Designing a nanobody against the protein O13800

The target, UniProt entry O13800: MNQVTQFSGNSANLMLYWILKSYYSRFDRIMWIDTLGTFNPAALPLPCLEKTMLVRSFDAQGLKDAVDELESNLKSSEDQAYALCIDSFSNPIGLLMAQGNISFAHAFMMTLGRKCRILTRKFRLAVYLSTSLVYIKQLHLSKPALGNSWPFCLDHSYILEDQQHNKCLVHCNQSRKDLLGCSQLFLLLKGSFTHEYLTIDFYNGTPVSVSSKLHVSPSLYHSSTLNSPS

The starting nanobody (VHH): DVQLVESGGGLVQPGGSLRLSCAASGRTFSSYAVGWFRQAPGKEREFIGAISGSGGSTYYAVSEKGRFTISRDNSKNTLYLQMNSLRPEDTAVYYCAAKEYFTYVSYSDYDYWGQGTLVTVSS

The two are predicted to dock like this:
Amino acid sequence: MNQVTQFSGNSANLMLYWILKSYYSRFDRIMWIDTLGTFNPAALPLPCLEKTMLVRSFDAQGLKDAVDELESNLKSSEDQAYALCIDSFSNPIGLLMAQGNISFAHAFMMTLGRKCRILTRKFRLAVYLSTSLVYIKQLHLSKPALGNSWPFCLDHSYILEDQQHNKCLVHCNQSRKDLLGCSQLFLLLKGSFTHEYLTIDFYNGTPVSVSSKLHVSPSLYHSSTLNSPS
Amino acid sequence: DVQLVESGGGLVQPGGSLRLSCAASGRTFSSYAVGWFRQAPGKEREFIGAISGSGGSTYYAVSEKGRFTISRDNSKNTLYLQMNSLRPEDTAVYYCAAKEYFTYVSYSDYDYWGQGTLVTVSS
Repeated sequence: MNQVTQFSGNSANLMLYWILKSYYSRFDRIMWIDTLGTFNPAALPLPCLEKTMLVRSFDAQGLKDAVDELESNLKSSEDQAYALCIDSFSNPIGLLMAQGNISFAHAFMMTLGRKCRILTRKFRLAVYLSTSLVYIKQLHLSKPALGNSWPFCLDHSYILEDQQHNKCLVHCNQSRKDLLGCSQLFLLLKGSFTHEYLTIDFYNGTPVSVSSKLHVSPSLYHSSTLNSPS
Repeated sequence: DVQLVESGGGLVQPGGSLRLSCAASGRTFSSYAVGWFRQAPGKEREFIGAISGSGGSTYYAVSEKGRFTISRDNSKNTLYLQMNSLRPEDTAVYYCAAKEYFTYVSYSDYDYWGQGTLVTVSS
């Protein structure tokens, strides 16, 4: 199933690199939208880079233009499998909100998110987003940015909480029931703390494996290709 | 309906920098996505990158590994390619190209082409 998956936190972009490093052979084309100017081509194998189009978009209109360009490419190449990575989705939306018209910024964000989800249903497209966390002092917790309506645009949402010693805790923020059948779950090294958490171990900024209470399909863990997304 | 003229090519030492310009004339430049391509002797024409009509998004073939920056100035109807850390393998004829609708960028679908400018990187 082609889906929209969000990773939130300071290490979220490393999951995007890990996904592409692990599964680039499944895709014919890759679009990477870099909204922070931080894309690191050294994190990806050369065969992956050769099918990757880097887009640098530093505002919300640029992000929309990039998604519209992807839609045009999908229409002209309906038999090809695409991956879209956006690092980060929250930054250009946050800048738009800072311009003062929150209602407009919210409507813009929701329209764009719904478009991404519609495209994953119409075409062979997987979408991976990174977003920031927002600390809510009154509740003493962090949650994904972009507010309470944004999750309606997502199939999956994971929160990455950085730990000592290059470890990262992965919380399933959305689709708790879908974890049992999710084909997009990414695996990192061991450590367990609760029944709802995955532990990701990083080596030199690269996720290497994960242990979880959730069953881990051997084909996801040991394969450089994803199961069919249809 | 748009005419494109590249300039700024020439001889440069390895490790050097060069800025190419592409002057556009004709219809409204801001309605075109515009891009840079290059063709080395004996090689296929290679996409370098493009920029949307508004300038809000720049698109790069990642094989150049971030050494090149594309920008545009719609008030001057000009597209730019800033090339840094140049290498002998960057020697090629560089072309600017335009397509009428900014929402479609394909390696082969540009409608309007300049004549090219030669860049030679030699020690």

The site spans target strands carrying Arg29 and Thr52 to Ser57, and helices carrying Leu49, Glu69 and Asn73. Residues are numbered sequentially along each chain, not by an antibody scheme, and belong to the nanobody unless marked as the target's. Every structure and binding outcome here is computed rather than measured. Each candidate is made from, and compared with, the best design so far, called the parent sequence.

Problem: The starting nanobody cannot be placed reliably on the target. What does changing tyrosine 59 to leucine, in CDR2, do?

Solution: It probably makes a poorer predicted binder, and is dropped. The placement remains uncertain, so no contacts explain why.

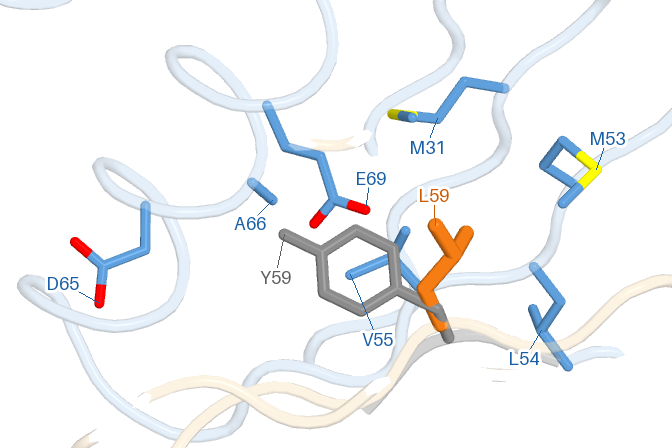
Tyrosine 59 (gray) to leucine (orange), with target Met53, Val55 and Glu69 in blue. Each close-up shows one of several predicted models, with close polar atoms joined by dashes; the text goes by what most predictions agree on, which may be fewer bonds.

Problem: CDR3 has no reliable contacts either. What about tyrosine 104 to arginine there?

Solution: The edit is predicted to improve binding and enters the parent sequence. Arg104 hydrogen-bonds to target Asn73 and lies against it, while its backbone bonds to target Glu69. A flexible polar side chain may suit this helix better than a ring.

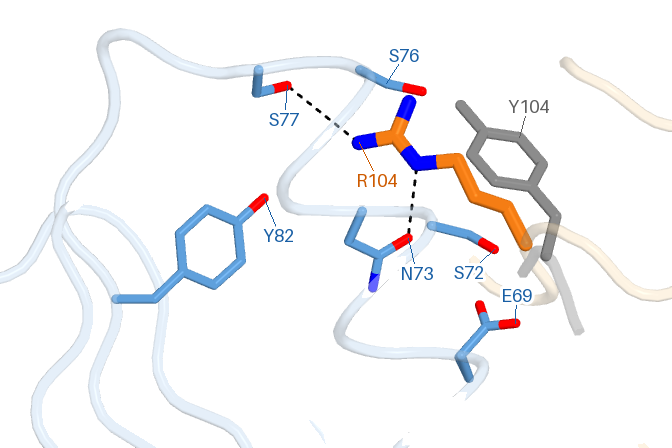
Tyrosine 104 to arginine, with target Glu69 and Asn73.

Problem: Arg104 now holds those contacts, while nearby Ser106 has no lasting partner. What follows from arginine 104 to alanine with serine 106 to leucine?

Solution: Predicted binding is about unchanged, so the parent sequence stays. Leu106 reaches target Met53, and Ala104 keeps the backbone bond but loses target Asn73. Gains and losses may cancel.

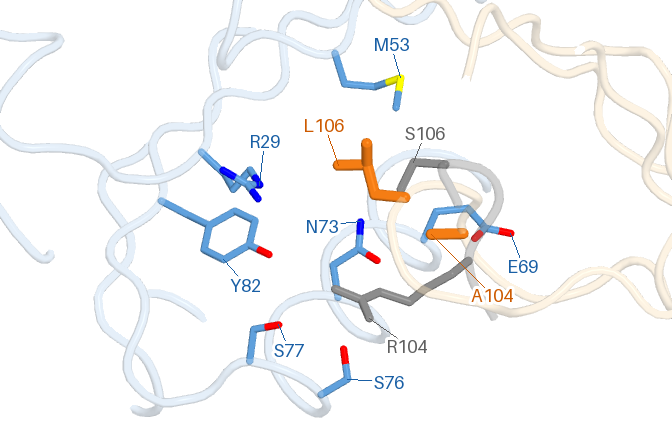
Arginine 104 to alanine and serine 106 to leucine, with target Met53, Glu69 and Asn73.

Problem: In the framework, Val62 rests on target Leu49, Thr52 and Leu54, while Lys65 makes no steady contact. How do valine 62 to isoleucine, lysine 65 to tryptophan and arginine 104 to alanine fare together?

Solution: The predicted effect is negative, and the complex can no longer be modelled with confidence. Larger framework residues may crowd the interface, but no edit can be singled out.

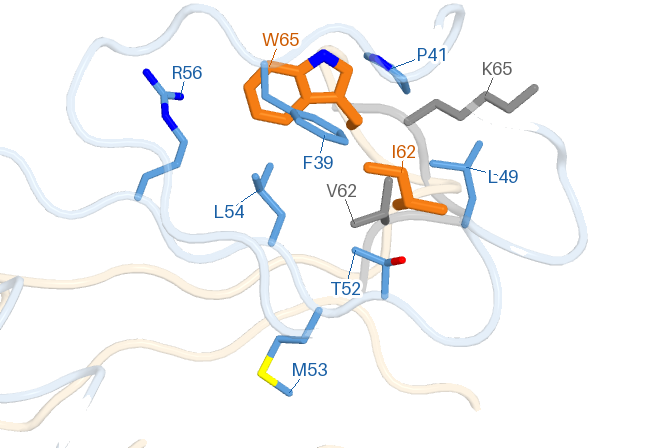
Valine 62 to isoleucine and lysine 65 to tryptophan, with target Leu49, Thr52 and Leu54.

Problem: In CDR3, Val105 touches target Glu69 and bonds to it through the backbone, while Ser108 has no stable partner. What comes of arginine 104 to alanine, valine 105 to isoleucine and serine 108 to glutamate?

Solution: This candidate is expected to be a weaker binder. Ile105 sits against target Arg29 and Met53, Ala104 only grazes target Glu69, and Glu108 finds no partner. The loop may have slipped from the helix.

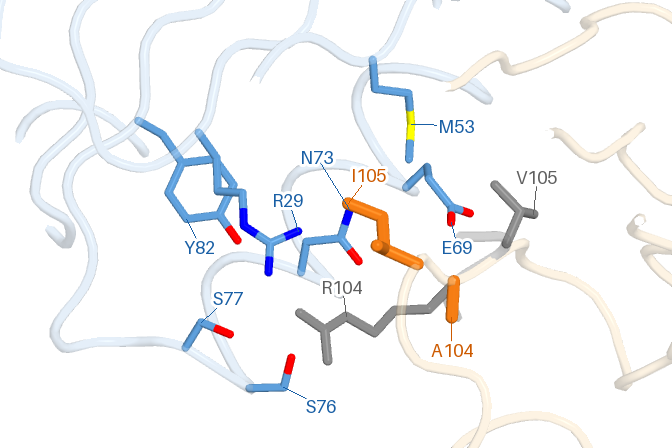
Arginine 104 to alanine and valine 105 to isoleucine, with target Arg29, Met53 and Glu69.

Problem: Thr58 in CDR2 pairs backbone to backbone with target Arg56. What if threonine 58 to tyrosine accompanies arginine 104 to alanine?

Solution: The pair is predicted to impair binding. Tyr58 keeps the pairing and meets target Phe58, but perhaps this cannot repay losing the bonds from Arg104 to target Asn73 and from Val105 to target Glu69.

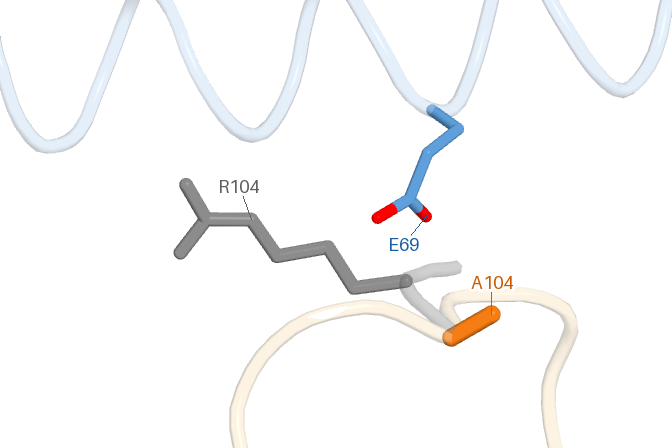
Arginine 104 to alanine beside target Glu69, with the old binder overlaid on the new pose.

Problem: In CDR3, Thr103 bonds through its backbone to target Ser72, Arg104 holds target Glu69 and Asn73, and Ser106 is free. What about threonine 103 to lysine, arginine 104 to alanine and serine 106 to methionine?

Solution: This is a better predicted binder and becomes the parent sequence. Met106 lies against target Met53 and makes a backbone bond to target Glu69, while Tyr60 and Tyr107 gain packing. Lys103 and Ala104 touch little, which suggests a role for methionine without isolating it.

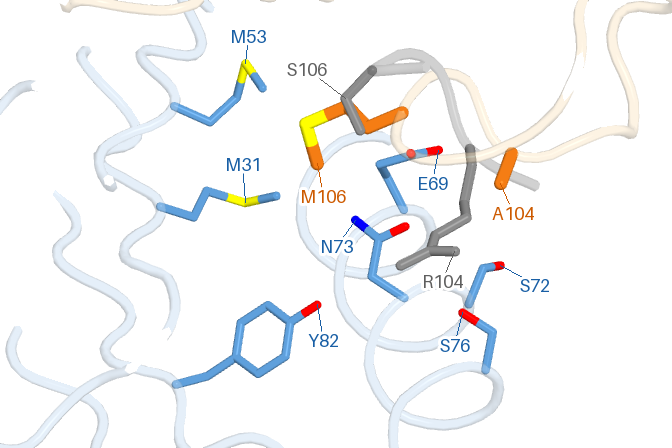
Arginine 104 to alanine and serine 106 to methionine, with target Met53, Glu69 and Asn73.

Problem: Lys65 now rests on target Pro41 and Leu49, and Ala104 skims target Glu69, Ser72 and Asn73. What do lysine 65 to tyrosine and alanine 104 to leucine do?

Solution: Binding is expected to weaken. Tyr65 hydrogen-bonds to target Arg56 and Leu104 meets target Asp68 and Glu69, but Tyr60 loses its packing against target Leu54 and Arg56. The new contacts may displace more useful ones.

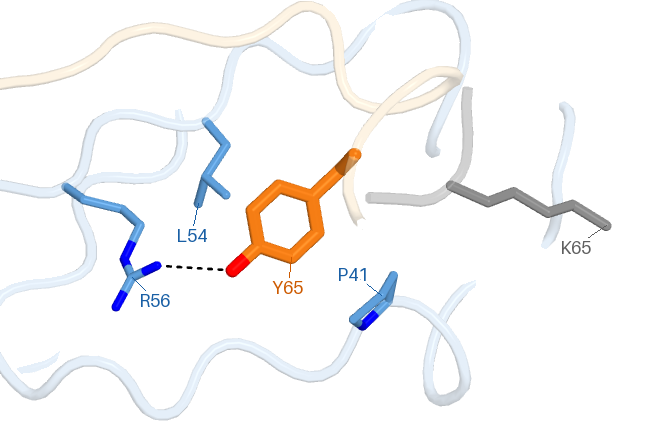
Lysine 65 to tyrosine near target Pro41, Leu54 and Arg56, with the old binder overlaid on the new pose.

Problem: Tyr59 lies across target Met53, Val55 and Glu69, the last of which Val105 also holds. How do tyrosine 59 to isoleucine and valine 105 to lysine fare?

Solution: They give a far poorer predicted binder, with no dependable placement. Losing the ring's broad surface may matter, as the earlier leucine also hints, though Lys105 could share the blame.

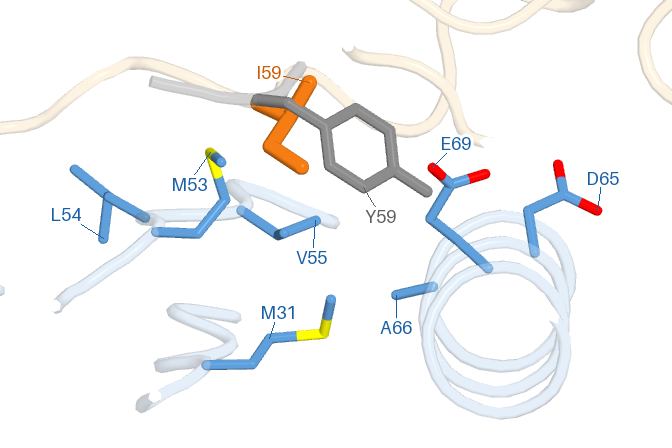
Tyrosine 59 to isoleucine, with target Met53, Val55 and Glu69.

Problem: Lys103 has no lasting contact, whereas Met106 engages target Met53 and Glu69. What follows from lysine 103 to arginine and methionine 106 to serine?

Solution: The predicted effect is strongly negative. Both new residues merely brush target Glu69. Serine is probably too short and polar to cover target Met53.

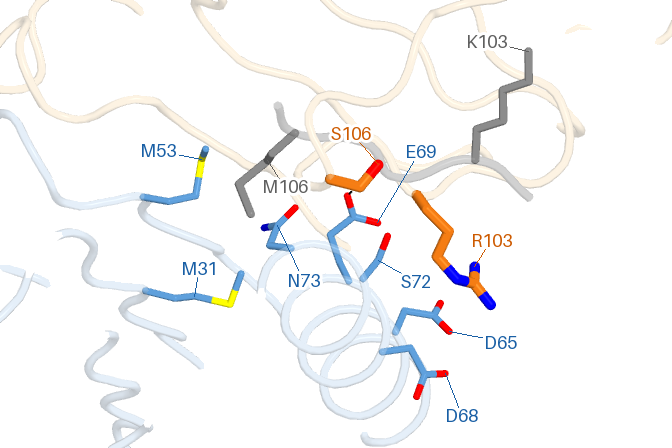
Lysine 103 to arginine and methionine 106 to serine, with target Met53 and Glu69.

Problem: Val62 nestles among target Phe39, Leu49, Met53 and Leu54, and pairs its backbone with target Thr52. What about valine 62 to phenylalanine, with lysine 103 to threonine and methionine 106 to serine?

Solution: The candidate is a poorer predicted binder. Phe62 still finds hydrophobic neighbours but lacks the backbone pairing, and Ser106 holds nothing steadily. Either loss could contribute.

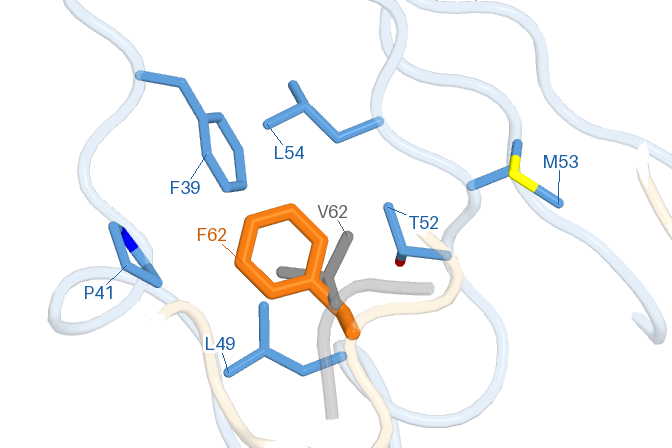
Valine 62 to phenylalanine, with target Phe39, Leu49, Thr52 and Leu54.

Problem: In CDR2, Ser52 has no stable partner and Thr58 meets target Arg56 only through the backbone. What do serine 52 to arginine and threonine 58 to glutamate do?

Solution: They are predicted to improve binding greatly, and both join the parent sequence. Arg52 forms a salt bridge with target Glu69, and Glu58 forms one with target Arg56 while keeping the backbone pairing. Complementary charge is the likely reason, though each edit's share is unknown.

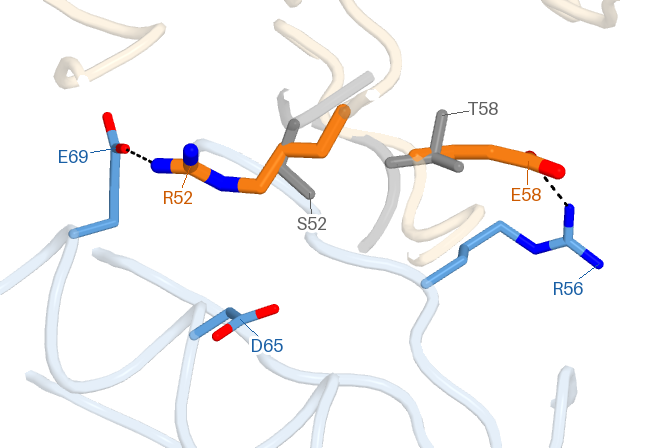
Serine 52 to arginine and threonine 58 to glutamate, with target Arg56, Asp65 and Glu69.

Problem: Ala104 still only skims target Glu69, Ser72 and Asn73. What does alanine 104 to asparagine do?

Solution: A weaker binder is expected. Asn104 touches target Glu69 and hydrogen-bonds to target Asn73, but the Met106 backbone loses its own bond to that asparagine. The two may compete.

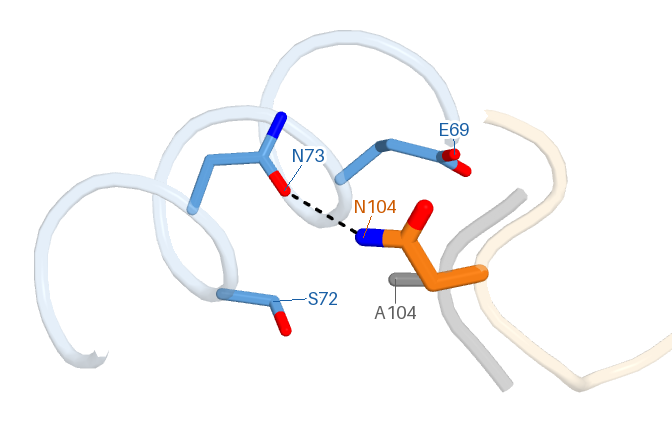
Alanine 104 to asparagine, with target Glu69, Ser72 and Asn73.

Problem: Near Ala104, Met106 covers target Met53 and bonds through its backbone to target Glu69 and Asn73. How do alanine 104 to arginine and methionine 106 to tyrosine fare?

Solution: They are predicted to impair binding. Both hydrogen-bond to target Asn73, and Tyr106 spreads over target Met31 and Met53, but Tyr107 loses target Arg29 and Asn73. The added bulk may push this neighbour aside.

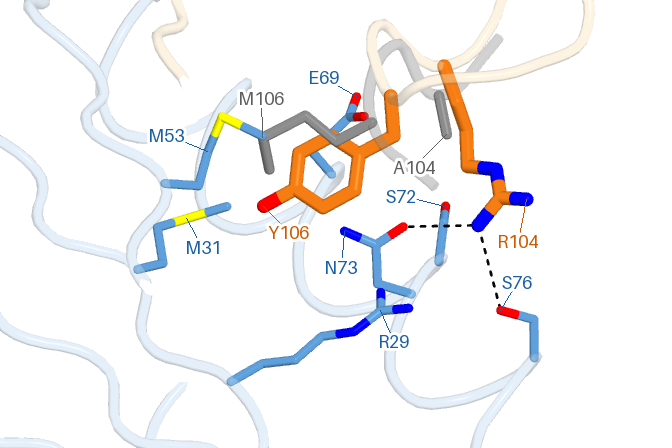
Alanine 104 to arginine and methionine 106 to tyrosine, with target Arg29, Met31, Met53 and Asn73.

The best design carries Arg52, Glu58, Lys103, Ala104 and Met106. It is a far better predicted binder than the start, with a confidently modelled interface.

Its sequence: DVQLVESGGGLVQPGGSLRLSCAASGRTFSSYAVGWFRQAPGKEREFIGAIRGSGGSEYYAVSEKGRFTISRDNSKNTLYLQMNSLRPEDTAVYYCAAKEYFKAVMYSDYDYWGQGTLVTVSS

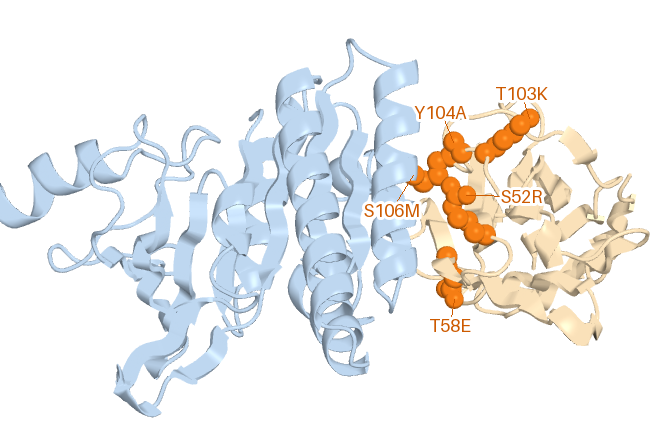
The final complex, with the target pale blue, the nanobody pale orange and the changed side chains as orange spheres.

For this target, the predictions favor complementary charges in CDR2: arginine at 52 facing target Glu69, and glutamate at 58 facing target Arg56. The backbones of Glu58 and Tyr60 pair with the target strand at Arg56 and Leu54, supported by an aromatic Tyr59 and a compact, hydrophobic Val62. In CDR3, they favor a flexible methionine at 106 and Tyr107 over target Met53, backbone bonds from Val105 and Met106 to the target helix and, alongside these, a small alanine at 104.

The predictions disfavor asparagine in place of that alanine. With less certainty, since most edits come in groups, they also disfavor aliphatic residues at 59, added bulk at 62 and 65, replacing Val105, and exchanging Met106 for serine or tyrosine. A new contact is best judged together with what its neighbours give up.